# Mutating a minibinder against leucine-responsive regulatory protein

The target was leucine-responsive regulatory protein.

Target sequence: MNQEYYFMDEKAENLTPLELKIMRALQENGRLSNAELAKLVGISTSSCWNHTQRLFKIGAILDVRARINPNTVQRGTVVLVGVVLDRSTPDSFQAFEQASGDLENVLECYLVAGEVDYFLKIRVKDLAAFNRFHSEKIIALPGVRQVRTFFVLNEVKTDGMLDF

Starting minibinder: MSRRERERREASNRLFAILEELIELVRSGELSAIDIEDLVIQVDPNLEARLIPVGDQVLIIVEEYVDGKELEIMVERRRRR

Structure prediction before any mutation:
Amino acid sequence: MNQEYYFMDEKAENLTPLELKIMRALQENGRLSNAELAKLVGISTSSCWNHTQRLFKIGAILDVRARINPNTVQRGTVVLVGVVLDRSTPDSFQAFEQASGDLENVLECYLVAGEVDYFLKIRVKDLAAFNRFHSEKIIALPGVRQVRTFFVLNEVKTDGMLDF
Amino acid sequence: MSRRERERREASNRLFAILEELIELVRSGELSAIDIEDLVIQVDPNLEARLIPVGDQVLIIVEEYVDGKELEIMVERRRRR
């Protein structure tokens, strides 16, 4: 029984065990030098460079970023916001997605099935900052009919690594 | 800023001031989270908060309706002792 996996470039459809090992190593430490990575996975530096560049090119590795401690930049408060749109406006979903994508405090936005249409993940300094952001920006998003806000009590696990 | 926008912001400011005070009372120990029990605070027909104790913390859920207000009907029993 054959089951299709997620779409990838034709050249990248078959990731090798070596390429998966490179991906796992870089997920653990994105600042590994090419020499360090080559040693870790047991190949030449030339081969390692070529495989790694291909993984970026085909989109198997999206990018490498520093993880910022949100408290150090006054973004330690996490808020999850469910939004219900007024569906009497045919373009409201597209307009909402574009406008929400432009908001700097919105880190994630998901179209979902259920009682709400979208869930937003927002980071702010504190409750007062959220109140201002909510009043000035969220309510003003196109098509918003109802907003349900969940203040996060505890971030039990965030930024989990993919298991593969 | 329109009259409706000002009124909505003022209601939000009132609610959040109450929430900040309650959170501080719980944090300081002057109010136990368990004493809160299923508390609902409604400062405006379009804006309410529900406070639910979870251990020694308080879960806060804020519901707001923008134009064409329709309260989301969530059957919830209020208990006060």
């Amino acid at each position: 029984m054959n089951q299709e996996y997620y779409f990838m470039d034709e050249k990248a459809e078959n990731l090798t065990p070596l390429e998966l090992k490179i991906m796992r190593a870089l997920q653990e430490n994105g600042r590994l030098s090419n020499a360090e990575l080559a040693k870790l996975v047991g190949i030449s530096t030339s081969s390692c460079w070529n495989h790694t560049q291909r993984l970026f090119k085909i989109g198997a590795i999206l990018d490498v970023r520093a993880r910022i401690n949100p408290n150090t930049v006054q973004r330690g408060t996490v808020v999850l916001v469910g939004v219900v749109l007024d569906r009497s406006t045919p373009d409201s979903f597209q307009a909402f997605e574009q406008a929400s994508g432009d908001l700097e405090n919105v880190l994630e936005c998901y179209l979902v099935a259920g009682e709400v249409d979208y869930f937003l993940k927002i980071r702010v300094k504190d409750l007062a900052a959220f109140n201002r952001f909510h009043s000035e920006k969220i309510i003003a998003l196109p098509g918003v009919r109802q907003v349900r806000t969940f203040f996060v009590l505890n971030e039990v696990k965030t930024d989990g690594m993919l298991d593969f | 800023m329109s009259r409706r926008e000002r009124e909505r912001r003022e209601a939000s400011n009132r609610l959040f001031a109450i929430l900040e005070e309650l959170i501080e009372l719980v944090r300081s120990g002057e109010l136990s989270a368990i004493d809160i029990e299923d508390l609902v605070i409604q400062v405006d027909p379009n804006l309410e908060a529900r406070l639910i104790p979870v251990g020694d913390q308080v879960l806060i859920i804020v519901e707001e309706y923008v134009d064409g207000k329709e309260l989301e009907i969530m059957v919830e029993r209020r208990r006060r002792r």

All structures and binding changes described here were computed by a model, not measured.

## Val58Leu + Tyr65Ile

On the binder's third strand, Val58 grazed target Leu153, while Tyr65 lay against target Gln146 and hydrogen-bonded to it. Predicted affinity was essentially unchanged, and the starting sequence remained the working design. Leu58 stayed peripheral, and Ile65 kept the contact without the hydrogen bond, suggesting that this bond contributed little.

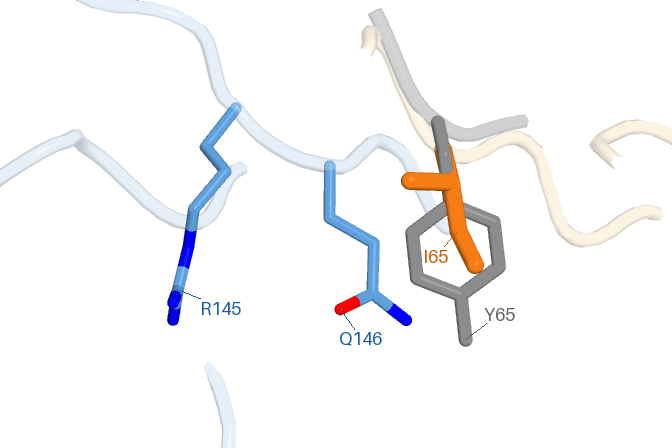
Tyr65Ile near target Arg145 and Gln146, with the old side chain gray, the new one orange and target residues blue. Each close-up shows one of several predicted models, with close polar atoms joined by dashes; some don't hold up in repeat predictions, and the text doesn't count them.

## Ser12Asp + Leu59Arg + Glu64Asp + Val66Ile

Binder Ser12 and Glu64 hydrogen-bonded to target Asn131 and His134, respectively. Binder Leu59 touched target Leu153, and the loop residue Val66 nestled among target Ile139, Val144 and Arg145. Predicted affinity decreased sharply, and the variant could not be placed reliably. The shorter Asp64 may have fallen short of the histidine, though any of the mutations could have contributed.

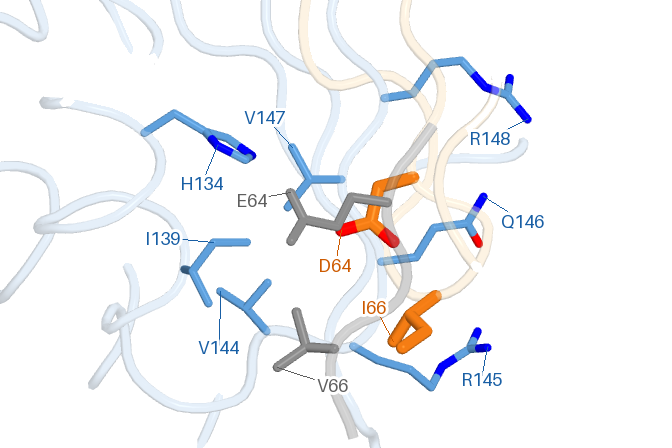
Val66Ile and Glu64Asp, overlaid on the earlier design's pose, near target His134, Ile139, Val144 and Arg145.

## Gln57Leu + Leu59Phe

Gln57 and Leu59, both on the binder's third strand, rested against target Leu153. This pair of mutations lowered predicted affinity and left the binding geometry uncertain. More hydrophobic bulk beside a leucine can be useful, but here there may have been too little room for it.

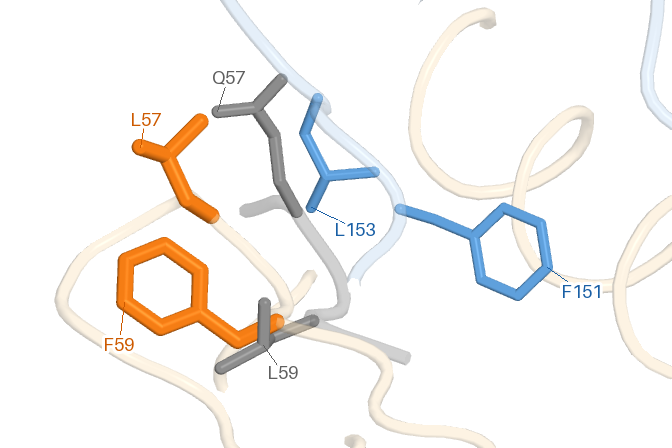
Leu59Phe and Gln57Leu beside target Phe151 and Leu153.

## Ser12Gln + Glu72Gly

Ser12, on the binder's first helix, hydrogen-bonded to target Asn131, whereas Glu72, on the second, had no lasting target contact. Predicted affinity was much lower, with no dependable structure to explain why. Glutamine might have fitted the polar site poorly, or the flexible glycine might have destabilized its helix.

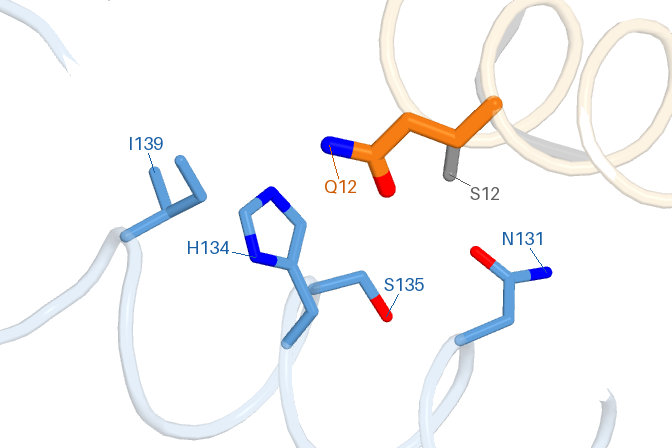
Ser12Gln near target Asn131, His134, Ser135 and Ile139.

## Glu63Arg + Val66Ile

Binder Glu63 formed a salt bridge with target Arg148 and a hydrogen bond with target Gln146. Binder Val66 sat against target Ile139, Val144 and Arg145. A large decrease in predicted affinity followed, and the complex was poorly defined. Reversing the charge probably turned attraction to Arg148 into repulsion, and the larger isoleucine may have added crowding.

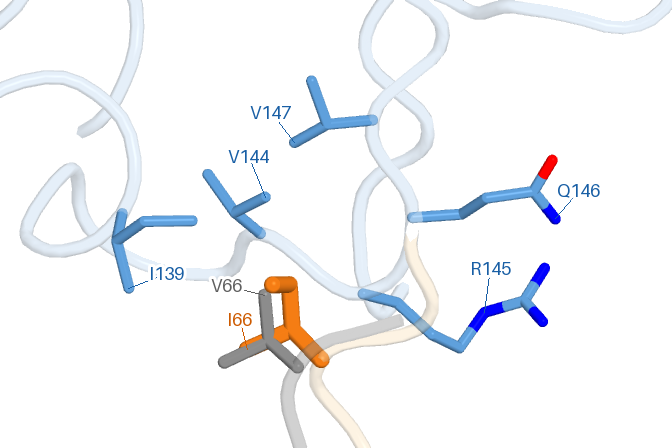
Val66Ile among target Ile139, Val144 and Arg145.

## Val62Arg + Glu64Asp

Binder Val62 and Glu64 paired through their backbones with target Thr149 and Val147, while their side chains met target Phe151 and His134. Predicted affinity decreased, and no trustworthy arrangement emerged. A long, charged arginine plausibly suited the aromatic surface poorly, and shortening the acid may have cost the histidine bond.

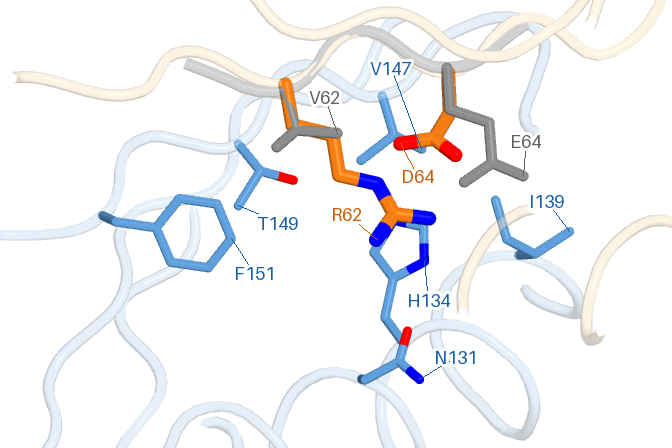
Glu64Asp and Val62Arg near target His134, Val147, Thr149 and Phe151.

## Phe16Tyr + Asp67His

From the binder's first helix, Phe16 pressed against target Leu127, Phe130, Asn131 and Phe151. Asp67, on its second helix, only brushed target Arg145. Predicted affinity increased, and this variant became the working design.

Tyr16 kept the same partners, and His67 lightly touched target Val144 and Arg145. Tyrosine preserves the ring while adding a hydroxyl, which may suit this partly polar site, but the contacts did not reveal which mutation helped.

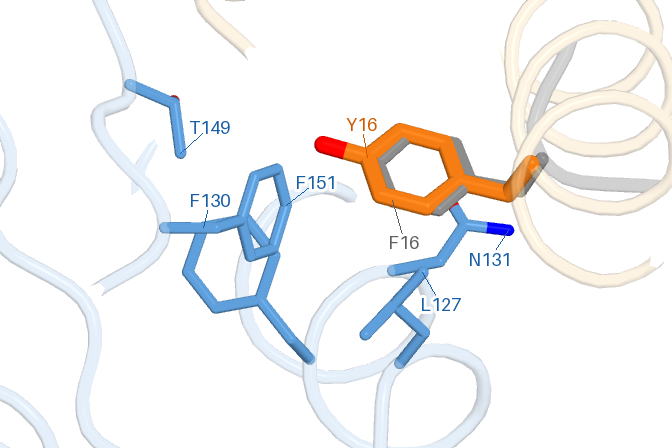
Phe16Tyr among target Leu127, Phe130, Asn131 and Phe151.

## Ser12Glu + Asn13Asp

Ser12 and Asn13, neighbors on the binder's first helix, both hydrogen-bonded to target Asn131. With the two acids in place, predicted affinity was higher, and both were carried forward.

Asp13 maintained the bond to Asn131, while Glu12 lay against target His134 and hydrogen-bonded to target Ser135. Glutamate's reach probably let the pair engage more of the target helix, although neither mutation was tested alone.

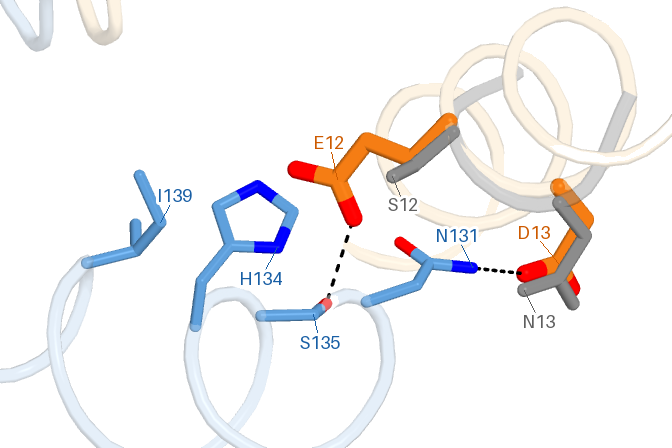
Ser12Glu and Asn13Asp near target Asn131, His134 and Ser135.

## Arg9Phe + Asp13Glu

Binder Arg9 skimmed target Ser135 and Glu136, and binder Asp13 held the hydrogen bond to target Asn131. Predicted affinity fell steeply. Phe9 settled against Ser135, but Glu13 hardly met Asn131, and binder Glu12 lost its contact with target His134. The longer acid at position 13 may have been unable to preserve the bonding geometry.

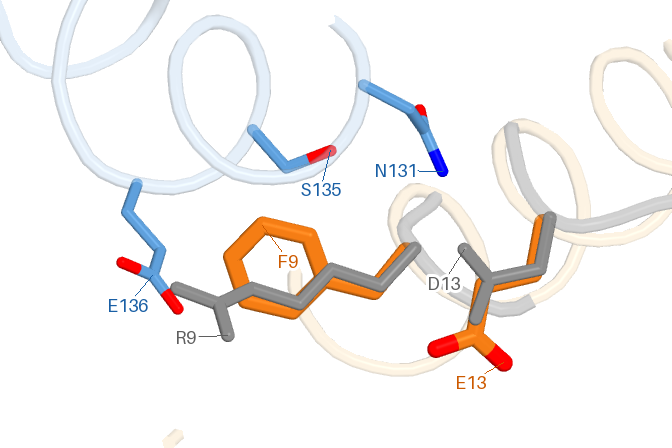
Arg9Phe and Asp13Glu near target Asn131, Ser135 and Glu136.

## Arg8Lys + Glu12Asp

In the working design, Arg8 and Glu12 both hydrogen-bonded to target Ser135, and they touched target Ile139 and His134, respectively. Predicted affinity was lower for this variant.

Lys8 made no persistent contact, and Asp12 stayed against His134 but lost the bond to Ser135. Binder Ile23 gained a contact with target Leu127. Since both charges were conserved, side-chain length and shape probably made the difference.

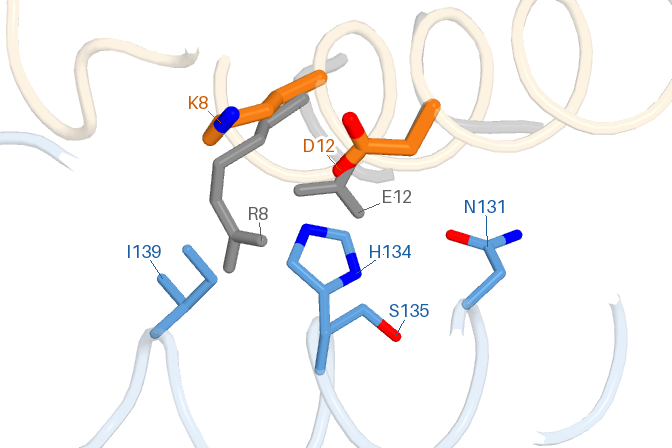
Glu12Asp and Arg8Lys near target His134, Ser135 and Ile139.

## Arg8Tyr + Tyr16Met + Val62Glu + Tyr65Ser

On the binder's first helix, Arg8 met target Ser135 and Ile139, and Tyr16 filled the site around target Phe130 and Phe151. On its third strand, Val62 paired with target Thr149 and Tyr65 touched target Gln146. Predicted affinity decreased greatly, and the binder's position became uncertain. Losing the ring at 16 and placing a charge near Phe151 were both plausible causes.

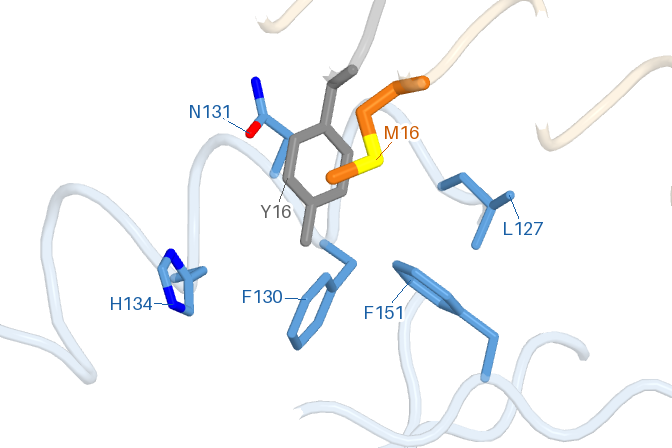
Tyr16Met among target Leu127, Phe130, Asn131 and Phe151.

## Ile61Phe + Tyr65Gln

Binder Ile61 leaned on target Phe150, and binder Tyr65 on target Gln146. The variant had much lower predicted affinity, and its contacts could not be assigned reliably. Isoleucine's branched side chain favors strands, so a bulkier phenylalanine may have disturbed the pairing, though Gln65 could also have been responsible.

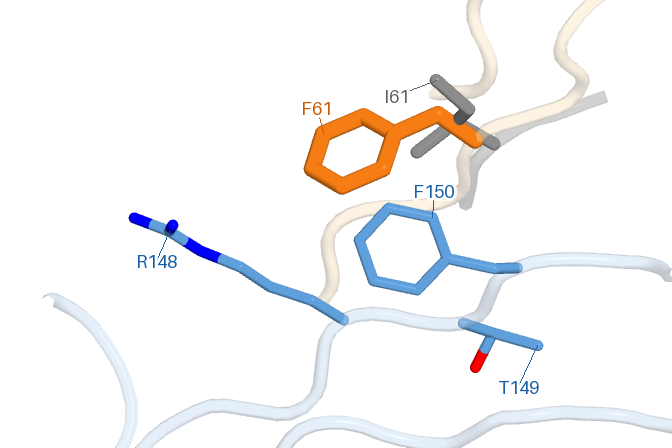
Ile61Phe beside target Arg148, Thr149 and Phe150.

## Leu59Ala + Ile73Glu

Binder Leu59 lay against target Leu153, while Ile73, on the binder's second helix, had no regular partner on the target. Predicted affinity rose, and both mutations entered the working design.

Ala59 scarcely reached Leu153, but binder Val54 now met it, and binder Ile23 touched target Leu127. The smaller side chain may have let the binder settle closer. An indirect effect of Glu73 was also possible.

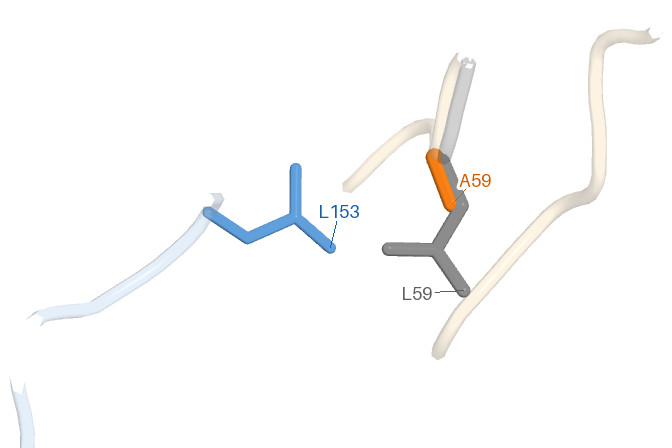
Leu59Ala beside target Leu153.

## Glu63Ile + Tyr65Arg

Binder Glu63 still bonded to target Gln146 and Arg148, with binder Tyr65 also resting on Gln146. Predicted affinity dropped substantially, and the model found no convincing placement. Isoleucine cannot form the salt bridge, and Arg65 added positive charge near target Arg145 and Arg148, so poorer electrostatics were a likely cause.

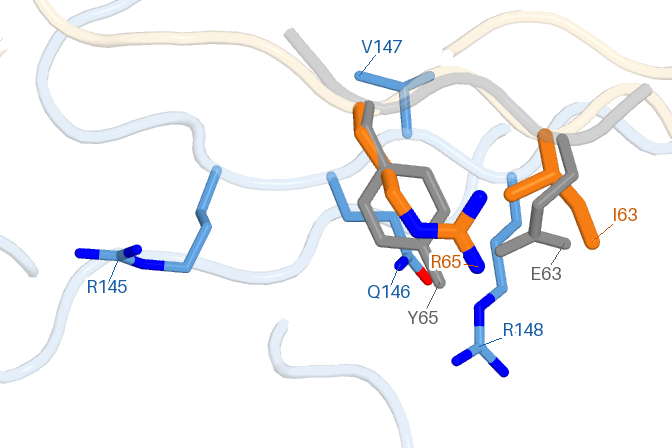
Glu63Ile and Tyr65Arg near target Arg145, Gln146 and Arg148.

## Glu10Ala + Glu20Ile + Arg27Ala + Glu70Asp

Of these helical binder residues, only Glu20 consistently met the target, touching Leu127 and hydrogen-bonding to the backbone of Ala128. Predicted affinity increased, and all four mutations were kept.

Ile20 made nonpolar contact with both target residues, while the other new side chains stayed off the interface. Binder Arg8 lost its bond to target Ser135, and binder Tyr16 its contact with Leu127. Better hydrophobic coverage may have outweighed those losses, although Ile20 was not tested alone.

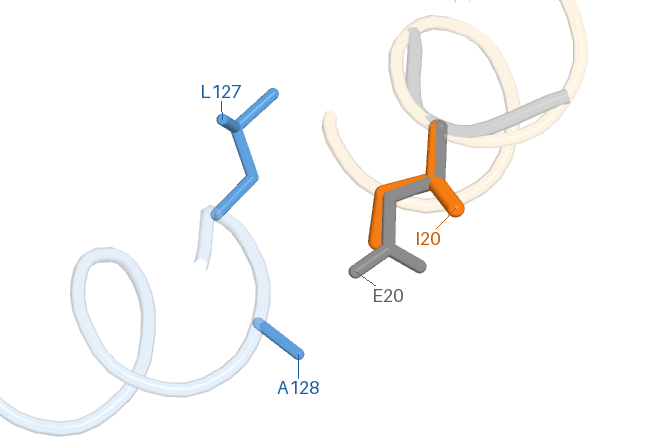
Glu20Ile beside target Leu127 and Ala128.

## Asp13Thr + Tyr16Leu + Leu19Ile + Val62Gln

Binder Asp13 bonded to target Asn131, and Tyr16 contacted target Phe130, Asn131 and Phe151. Binder Leu19 grazed target Leu127, and Val62 paired with target Thr149. Predicted affinity was far lower.

Thr13 lost the hydrogen bond, and Leu16 touched Leu127 and Asn131 but neither phenylalanine. Binder Glu12, Ile20 and Val54 also lost contacts. In exchange, Ile19 and Gln62 reached Phe151, and binder Arg8 and Arg9 gained polar bonds. Those additions apparently could not replace the aromatic packing and the other lost interactions.

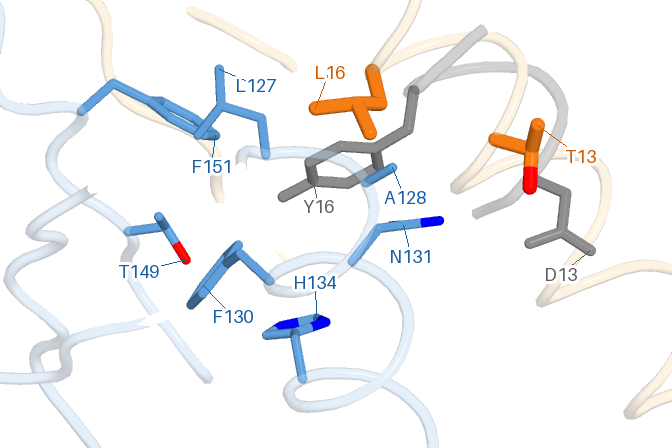
Tyr16Leu and Asp13Thr near target Leu127, Phe130, Asn131 and Phe151.

## Asp13Glu + Tyr16His + Ala59Ser + Lys69Phe

Binder Asp13 and Tyr16 engaged target Asn131 and the adjacent phenylalanines. Binder Ala59 brushed target Leu153, and Lys69 had no stable target contact. Predicted affinity decreased markedly, leaving the interface unresolved. The smaller, more polar histidine may have filled the aromatic site poorly, and glutamate may again have been too long at 13.

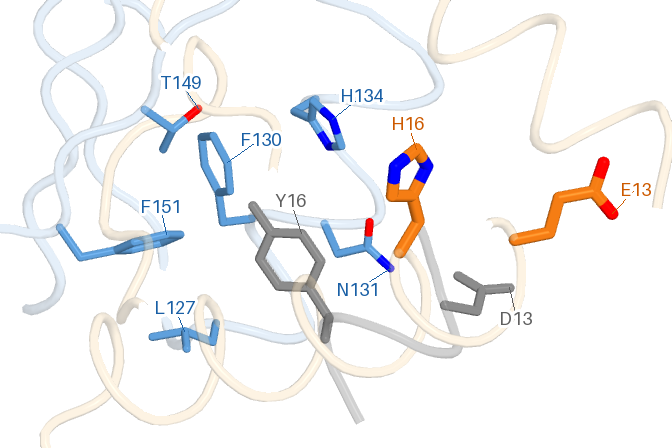
Tyr16His and Asp13Glu, overlaid on the earlier design's pose, near target Phe130, Asn131 and Phe151.

## The final design

The best design combined Glu10Ala + Ser12Glu + Asn13Asp + Phe16Tyr + Glu20Ile + Arg27Ala + Leu59Ala + Asp67His + Glu70Asp + Ile73Glu. Its predicted affinity was much higher than the starting design's, and its interface was modelled with confidence.

Final sequence: MSRRERERRAAEDRLYAILIELIELVASGELSAIDIEDLVIQVDPNLEARLIPVGDQVAIIVEEYVHGKDLEEMVERRRRR

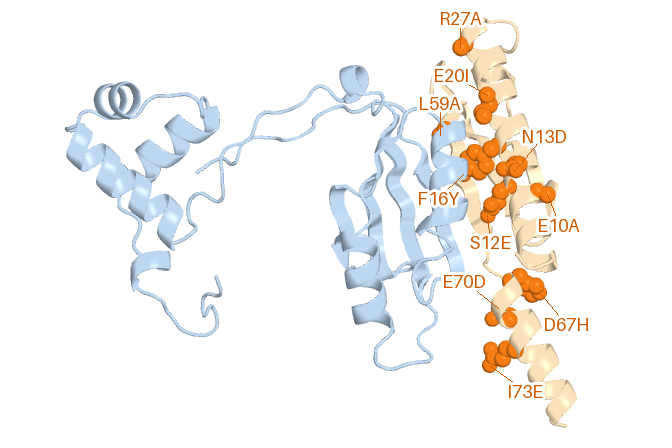
The final complex, with the target pale blue, the binder pale orange and side chains that differ from the start as orange spheres.

## What this target wants from a binder

The predictions favored a binder that paired a strand with the target's strand and laid a helix against its helix. Backbone hydrogen bonds joined binder positions 60, 62, 64 and 66 to target Phe151, Thr149, Val147 and Arg145. That binder segment kept branched hydrophobic residues at 60, 61, 62 and 66, Glu63 for target Arg148, and Glu64 for target His134. Alanine suited position 59, and 65 tolerated tyrosine or isoleucine.

On the binder's helix, the favored set was Arg8 against target Ile139, a long acid at 12 for target His134 and Ser135, and a short acid at 13 for target Asn131. A large aromatic ring at 16 met target Phe130 and Phe151, and hydrophobic residues at 20 and 23 covered target Leu127.

Because mutations always came in groups, the cautions are inferences. The predictions disfavored variants that removed the acid at 63, shortened it at 12 or 64, lengthened it at 13, or put a smaller residue at 16. They also went against extra bulk at 59, 61 or 66, and against charged or strongly polar replacements at 62 or 65.